The target is the transcription regulator PadR N-terminal domain-containing protein from Thermoplasmatales.

Target sequence (residues written without a prefix): MRNELILKGTINLLILTQISKKPMYGYAIEKEINSMINTPLPTGTIYTLLHNLENRNFIKFTVKKNNNGRISKIYEITPDGKKFLKFHLEPLNTVSMIIKYLISEIPKIT

Starting antibody Fv (heavy chain H:, light chain L:, each numbered sequentially): VH: QVQLQQPGAELVKPGASVKMSCKASGYTFTGYGITWVKQRPGQGLEWIGDIYPGDGDTNYNEKFKSKATLTVDTSSSTAYMQLRSLTSEDSAVYYCAREYFLFLDLDILMDYWGQGTSVTVSS VL: DIVLTQSPVSLAVSLGQRATISCRASESESEIKGYQYYWYQQKPGQAPKLLIYRDKPFDSGIPARFSGSGSRTDFTLTIHPVEADDVATYYCQQRRFTRSTFGGGTKLEIK

The predicted pose of the binder on its target:
Amino acid sequence: MRNELILKGTINLLILTQISKKPMYGYAIEKEINSMINTPLPTGTIYTLLHNLENRNFIKFTVKKNNNGRISKIYEITPDGKKFLKFHLEPLNTVSMIIKYLISEIPKIT
Amino acid sequence: QVQLQQPGAELVKPGASVKMSCKASGYTFTGYGITWVKQRPGQGLEWIGDIYPGDGDTNYNEKFKSKATLTVDTSSSTAYMQLRSLTSEDSAVYYCAREYFLFLDLDILMDYWGQGTSVTVSS
Amino acid sequence: DIVLTQSPVSLAVSLGQRATISCRASESESEIKGYQYYWYQQKPGQAPKLLIYRDKPFDSGIPARFSGSGSRTDFTLTIHPVEADDVATYYCQQRRFTRSTFGGGTKLEIK
Repeated sequence: MRNELILKGTINLLILTQISKKPMYGYAIEKEINSMINTPLPTGTIYTLLHNLENRNFIKFTVKKNNNGRISKIYEITPDGKKFLKFHLEPLNTVSMIIKYLISEIPKIT
Repeated sequence: QVQLQQPGAELVKPGASVKMSCKASGYTFTGYGITWVKQRPGQGLEWIGDIYPGDGDTNYNEKFKSKATLTVDTSSSTAYMQLRSLTSEDSAVYYCAREYFLFLDLDILMDYWGQGTSVTVSS
Repeated sequence: DIVLTQSPVSLAVSLGQRATISCRASESESEIKGYQYYWYQQKPGQAPKLLIYRDKPFDSGIPARFSGSGSRTDFTLTIHPVEADDVATYYCQQRRFTRSTFGGGTKLEIK
């Protein structure tokens, strides 16, 4: 549960980085993120994260009706989402150094 | 310890400009935002805007876009606010505050404040 | 722009009693999306001090007698029991990453 909570936080940042490049459908976001992390997430996890990001105004969507009548959401990042990303740059640098250190030291102990 | 040091007072003439400083210490300056707040004597708080020292990006309250310019000097860990075309309505205390958040937290907290710079506009 | 209305403008409360300060946003739910609310204390001659973000104290140094509750559009600060050290002006704030606004303030005095 704790590892899943931390992973969800970092996946939020991955989602925002992908959408910042261009607007994306939810299924395309899910496909890209699952490819990046090499670990299958529980079904619906990405859509739950998209809902939470939208409620926080980090992303917004437009609705598009497809030729078959189905409704799809196209997501894009907002200015709030971009600022949220910027605020993480320095903490990510710090955490990256700590993680690198832990990865090198844990095998020495176990 | 986190500190934001501001000059105590500035006396200026109408129509002039003033540039006030907010010197940060005790943390990585480029990693946190700086918010500026106005308070006229006996009145409430007004948000002026903020700046992210890491890239100089700014957000302004529309009311202050033509009045205030926010900048930073990362080599001295100092944020600046310049007020132009000063009138008596600009006489106020101006605070700077740090914008803090925990890693992956969705909220911004204005956790440390400077003591404020008292600007007096008089002839 | 979000407009925050605080009520009352001032109040006097006896020591040991409850003080309740309200803050209301005038904007619709769609316009307030992404905002979160905060409460600040400002004593005379001092900078504001963060007390509450949403319904949580800022840190362990904030006395338990301060609490926040409500929604983005209608939220309150409660002080119970009121102590002499609580004499101050209290401000609400709504903030999102790119915008912020403050309420007009509420002066608390001891009756």

Nobody has measured binding here; every structure and effect below is a computed prediction.

Under H:G33→W + H:E99→Q, predicted affinity moves downward from the starting design, which remains our reference. There, H:G33 only grazes F87, while H:E99 rests against that ring and forms a salt bridge with K83. The mutant has no reliable pose. A tryptophan may crowd the site, and a neutral glutamine cannot keep the charge pair, but the two effects can't be separated.

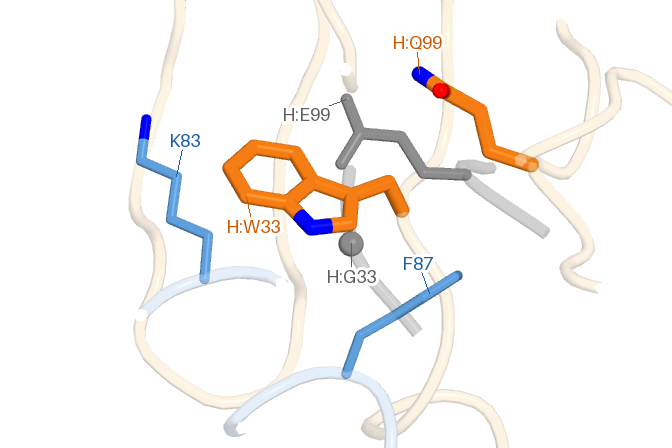
H:G33→W + H:E99→Q beside K83 and F87, with old side chains in gray, new ones in orange and target residues in blue. Only one of the repeated predictions is pictured each time, with dashes for its possible hydrogen bonds; the text counts only contacts that most of the models share.

My guess from the prediction is that L:G34→Y + L:T98→Q weakens binding. In the reference, the L:G34 backbone hydrogen-bonds to R56, and L:T98 sits against P79 and D80, bonding to D80 through both backbone and side chain. Larger residues may not fit these close approaches, though the new design's placement is too uncertain to say. Neither mutation is kept.

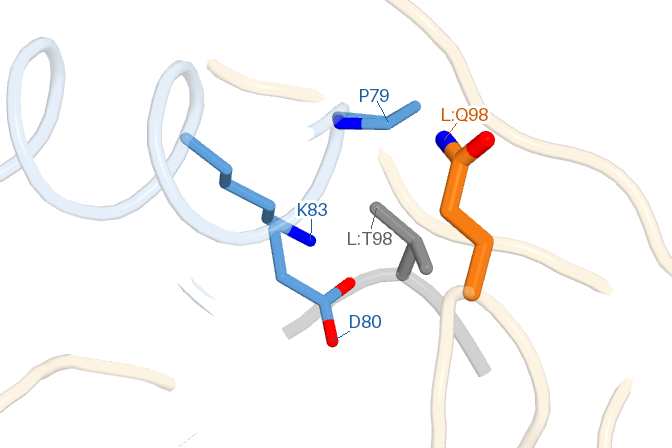
L:T98→Q near P79, D80 and K83, with the variant laid onto the reference pose.

For H:L106→Y, the predicted direction of binding is upward. This CDR-H3 leucine lies against R56, F58 and F84, and tyrosine keeps all of those neighbours. Its ring plausibly suits a patch made of aromatic rings and a flat arginine group. The gain comes even though R56 loses its backbone hydrogen bonds from this position and L:G34, along with its contact with L:Q36. This design becomes the reference.

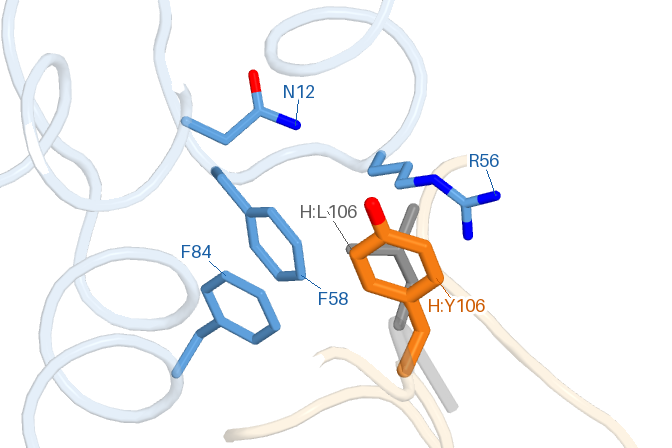
H:L106→Y among N12, R56, F58 and F84.

The computed binding outlook for H:E99→L is likely negative. Glutamate, at the base of CDR-H3, pairs with K83 and touches F87, whereas leucine finds no lasting partner. The change spreads to CDR-H2: K83 trades its salt bridge with H:D50 for one with H:D57, and H:Y52 lets go of K86. The negative charge seems to help organize the area around K83, and the glutamate stays.

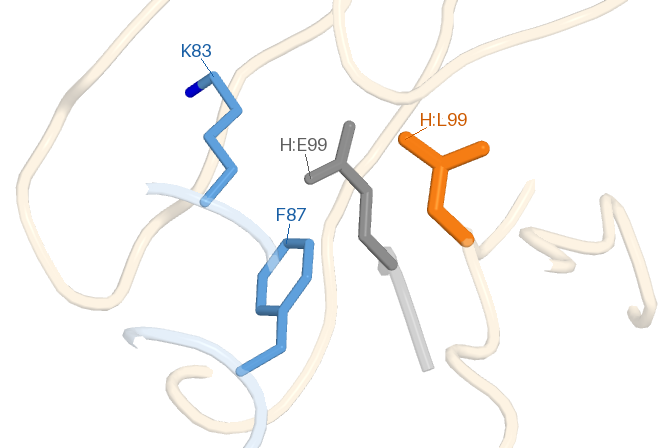
H:E99→L next to K83 and F87.

With H:F101→L + H:I108→L, modelled affinity rises. H:L101 meets F84, F87 and H88 just as the phenylalanine does, and H:L108 adds K83 to the existing contact with F87. Elsewhere, L:K33 settles against E54, while H:L104 loses L13 and its backbone bond to H88, and L:F97 loses F87. The leucines may fit this aromatic surface more comfortably, though the contacts give a mixed picture. Both join the reference.

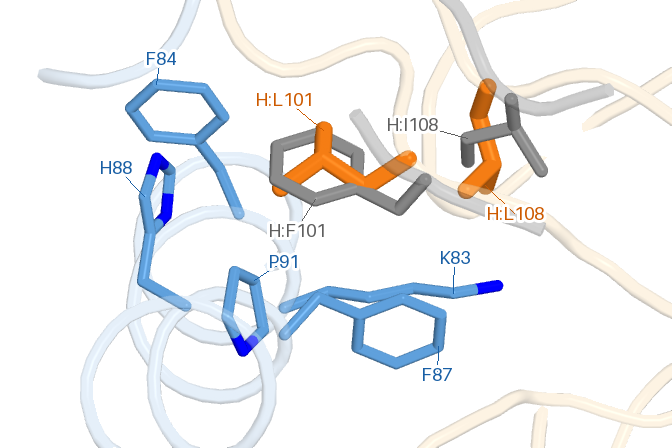
H:F101→L + H:I108→L with K83, F84, F87, H88 and P91.

I expect H:G33→I + H:Y52→S to weaken binding greatly. Isoleucine reaches F87, which glycine hardly does, but serine gives up the tyrosine's hold on K86 and F87 and merely brushes K83. The H:E99 salt bridge to K83 and the H:T28 contact with E90 also go, although H:L104 recovers L13 and H88. Losing the CDR-H2 ring, adding bulk in CDR-H1, or both could be responsible. The reference stands.

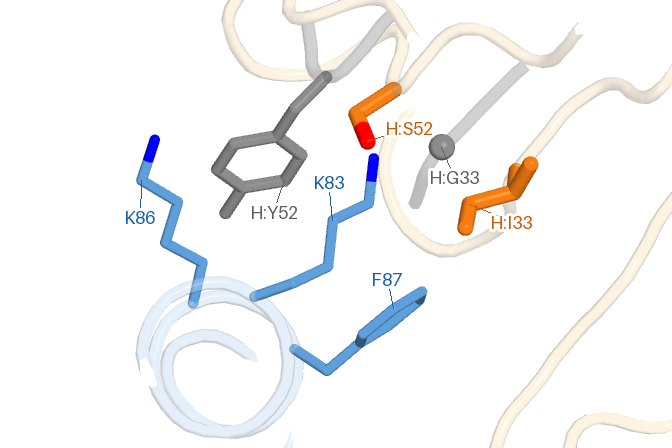
H:G33→I + H:Y52→S alongside K83, K86 and F87.

In short, H:D57→S + H:L101→F sends predicted binding downward. The aspartate in CDR-H2 forms a salt bridge with K86, which serine scarcely reaches. Phenylalanine keeps the leucine's partners, F84, F87 and H88, and L:T98 picks up K83. It is tempting to blame the missing salt bridge, but this pair cannot tell us which mutation carries the cost. Both are dropped.

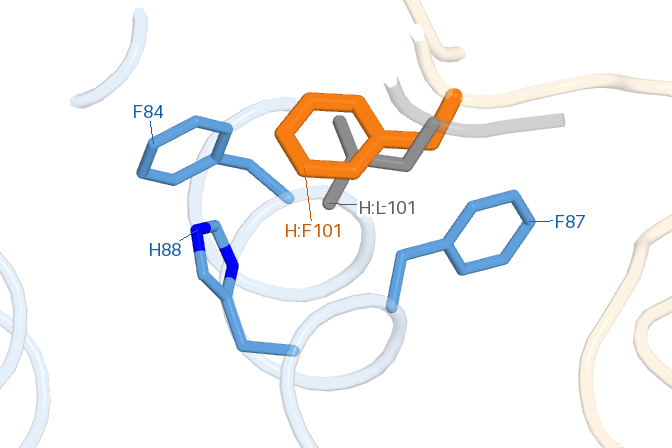
H:L101→F facing F84, F87 and H88.

For H:Y32→N + H:Y52→F + H:D57→H, the predicted binding outlook is favorable. H:Y32 skims F87 and E90, and asparagine skims only F87. H:F52 still lies against K86 and F87, suggesting that the ring matters more than its hydroxyl. Histidine gives up the H:D57 salt bridge to K86, so that pairing looks dispensable here.

Nearby, H:E99 gains contact with F87 and H:L104 regains L13 and its backbone bond to H88, while H:L101 slips away from H88. No single mutation can claim the credit, and all three enter the reference.

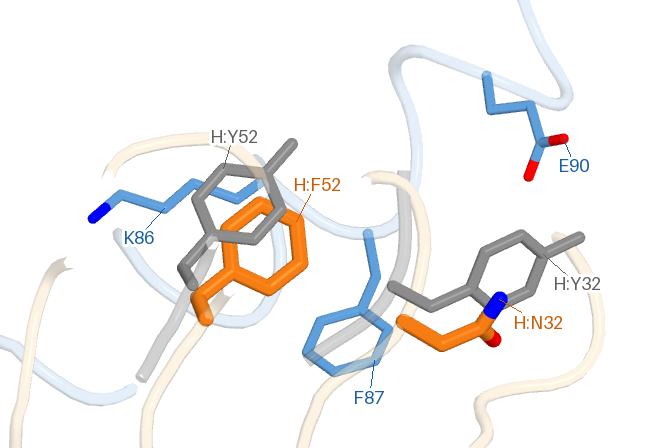
H:Y32→N + H:Y52→F near K86, F87 and E90.

Under H:Y100→D + H:F103→S + H:Y106→H, computed affinity falls steeply. H:Y100 makes only glancing contact with F87, but H:F103 covers H88, P91, L92 and V95. H:Y106 nestles against R56, F58 and F84 and, in the current reference, hydrogen-bonds to N12. The mutant cannot be placed with confidence. Smaller, more polar residues probably strip CDR-H3 of the surface it needs for these largely hydrophobic patches, and none is carried forward.

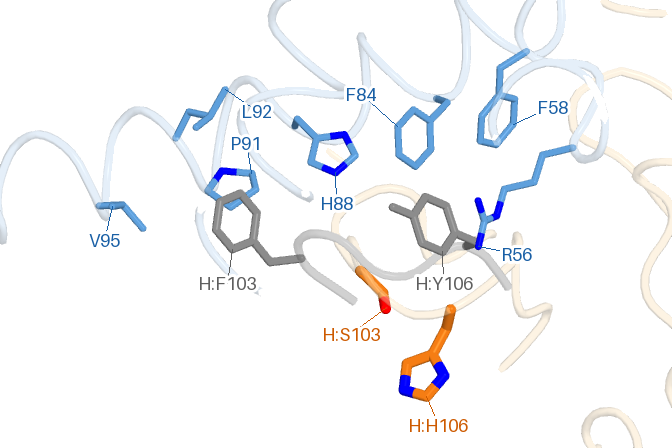
H:F103→S + H:Y106→H laid onto the reference pose, with R56, F58, F84, H88, P91, L92 and V95.

My reading of the prediction is that H:T28→S leaves binding about the same. This CDR-H1 threonine leans on E90, and serine hydrogen-bonds to it instead. Either small hydroxyl side chain appears to serve, and the reference keeps threonine.

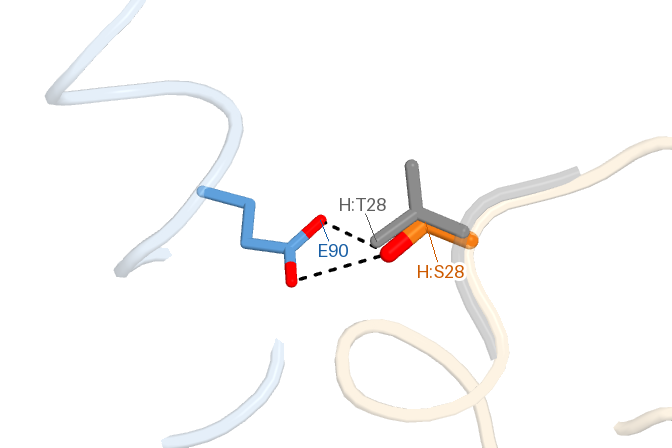
H:T28→S beside E90.

For H:F52→Y + H:L101→F + H:Y106→L, the direction of modelled binding is sharply downward. In the reference, H:F52 contacts K86 and F87, H:L101 contacts F84 and F87, and H:Y106 spans N12, R56, F58 and F84. No dependable pose emerges for the mutant, so its contacts can't explain the size of the drop. Each mutation restores a starting residue, which suggests that a residue's value depends on its surroundings. The reference is unchanged.

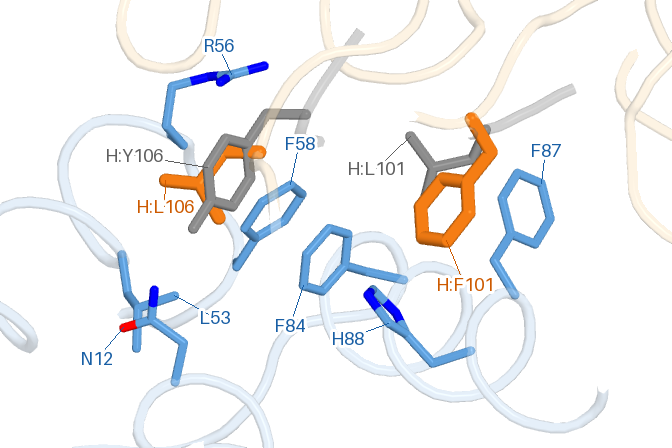
H:L101→F + H:Y106→L amid N12, L53, R56, F58, F84, F87 and H88.

The binding forecast for H:L101→F alone is likely negative. Phenylalanine adds H88 to the leucine's contacts with F84 and F87, H:Y106 gains a backbone bond to R56, and L:T98 reaches K83. In exchange, H:E99 loses F87, H:F103 loses V95 and H:L104 loses G9. The bigger ring seems to nudge its loop neighbours out of place. This design isolates a preference for leucine, which stays.

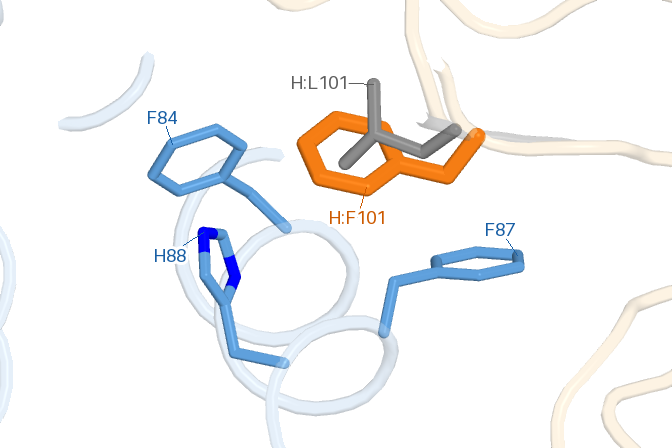
H:L101→F with F84, F87 and H88.

With H:D105→Q + H:Y106→F + H:L108→N, predicted affinity drops a long way. The antibody shifts on the target. Where H:D105 lightly touches F84, glutamine meets R2, and H:F106 sits by V95, away from the tyrosine's site at N12, R56, F58 and F84. Asparagine finds no stable replacement for the H:L108 contact with F87, and L:K33 no longer rests on E54, N55 and N57. Losing the tyrosine hydroxyl or the greasy leucine may help unseat CDR-H3. All three mutations are set aside.

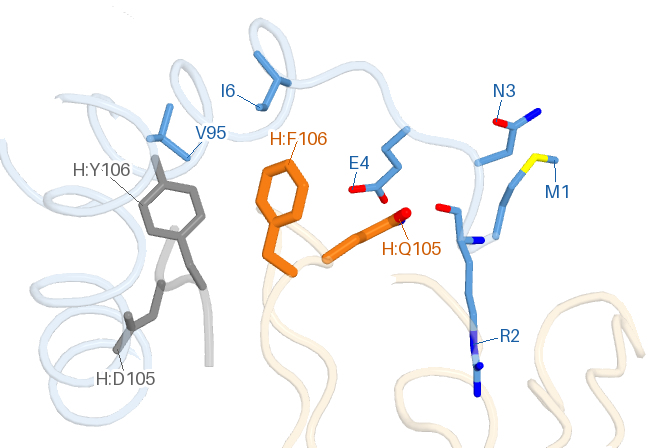
H:D105→Q + H:Y106→F near M1, R2, N3, E4, I6 and V95, with the reference binder laid onto the new pose.

I expect H:N59→V to weaken binding severely. Both residues only just reach K83, so direct contacts don't explain it. Around them, H:E99 loses its salt bridge to K83, L:K33 leaves N57, and L:R54 comes close to the similarly charged R56. Other changes look helpful: H:L101 meets H88, L:R96 meets N57, and L:R95 no longer sits near K83's positive charge. The asparagine may support the arrangement around K83 indirectly, and it is retained.

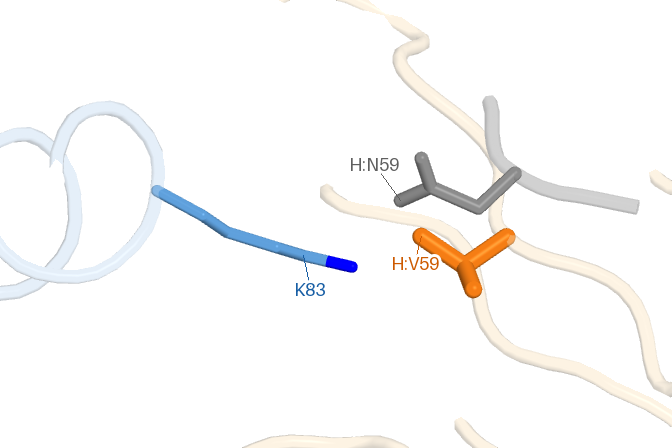
H:N59→V next to K83.

The best design overall carries H:Y32→N + H:Y52→F + H:D57→H + H:F101→L + H:L106→Y + H:I108→L. It is predicted to bind far better than the start, with a confidently modelled interface.

Final sequence: VH: QVQLQQPGAELVKPGASVKMSCKASGYTFTGNGITWVKQRPGQGLEWIGDIFPGDGHTNYNEKFKSKATLTVDTSSSTAYMQLRSLTSEDSAVYYCAREYLLFLDYDLLMDYWGQGTSVTVSS VL: DIVLTQSPVSLAVSLGQRATISCRASESESEIKGYQYYWYQQKPGQAPKLLIYRDKPFDSGIPARFSGSGSRTDFTLTIHPVEADDVATYYCQQRRFTRSTFGGGTKLEIK

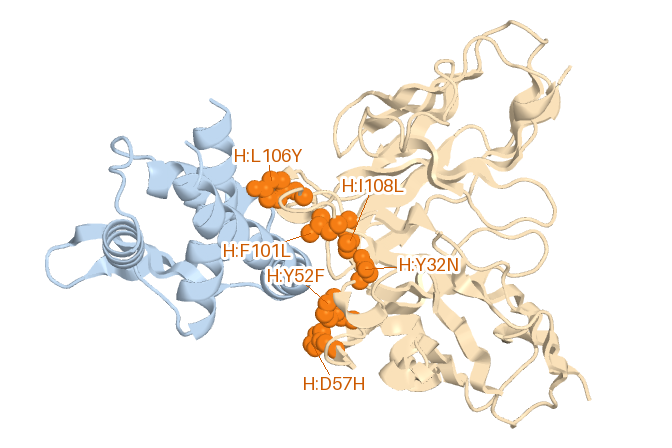
The whole final complex, with the target in pale blue, the binder in pale orange and side chains that differ from the start as orange spheres.

The predictions favor a CDR-H3 that lays well-fitted hydrophobic side chains across the target's helices. That means tyrosine at H:106 for N12, R56, F58 and F84, and leucine over phenylalanine at H:101 for F84 and F87. The best design also uses H:L108 on F87, H:F103 on H88, P91, L92 and V95, and an aromatic ring at H:52 on K86 and F87, though these positions change only in combinations. H:L104, never mutated, covers G9 and L13.

Around that core, the predictions favor complementary charges: H:D50 and H:E99 for K83, H:D55 for K86, L:K33 for E54 and L:R96 for D80. L:F97 and L:T98 add packing and hydrogen bonds around D80, while H:28 accepts threonine or serine.

The clearest things to avoid are trading the H:E99 charge for leucine, enlarging H:L101 to phenylalanine, and putting valine at the inconspicuous H:N59. Combined mutations also warn, less directly, against bulk at H:G33 or L:G34 and against small polar residues in place of the hydrophobic anchors.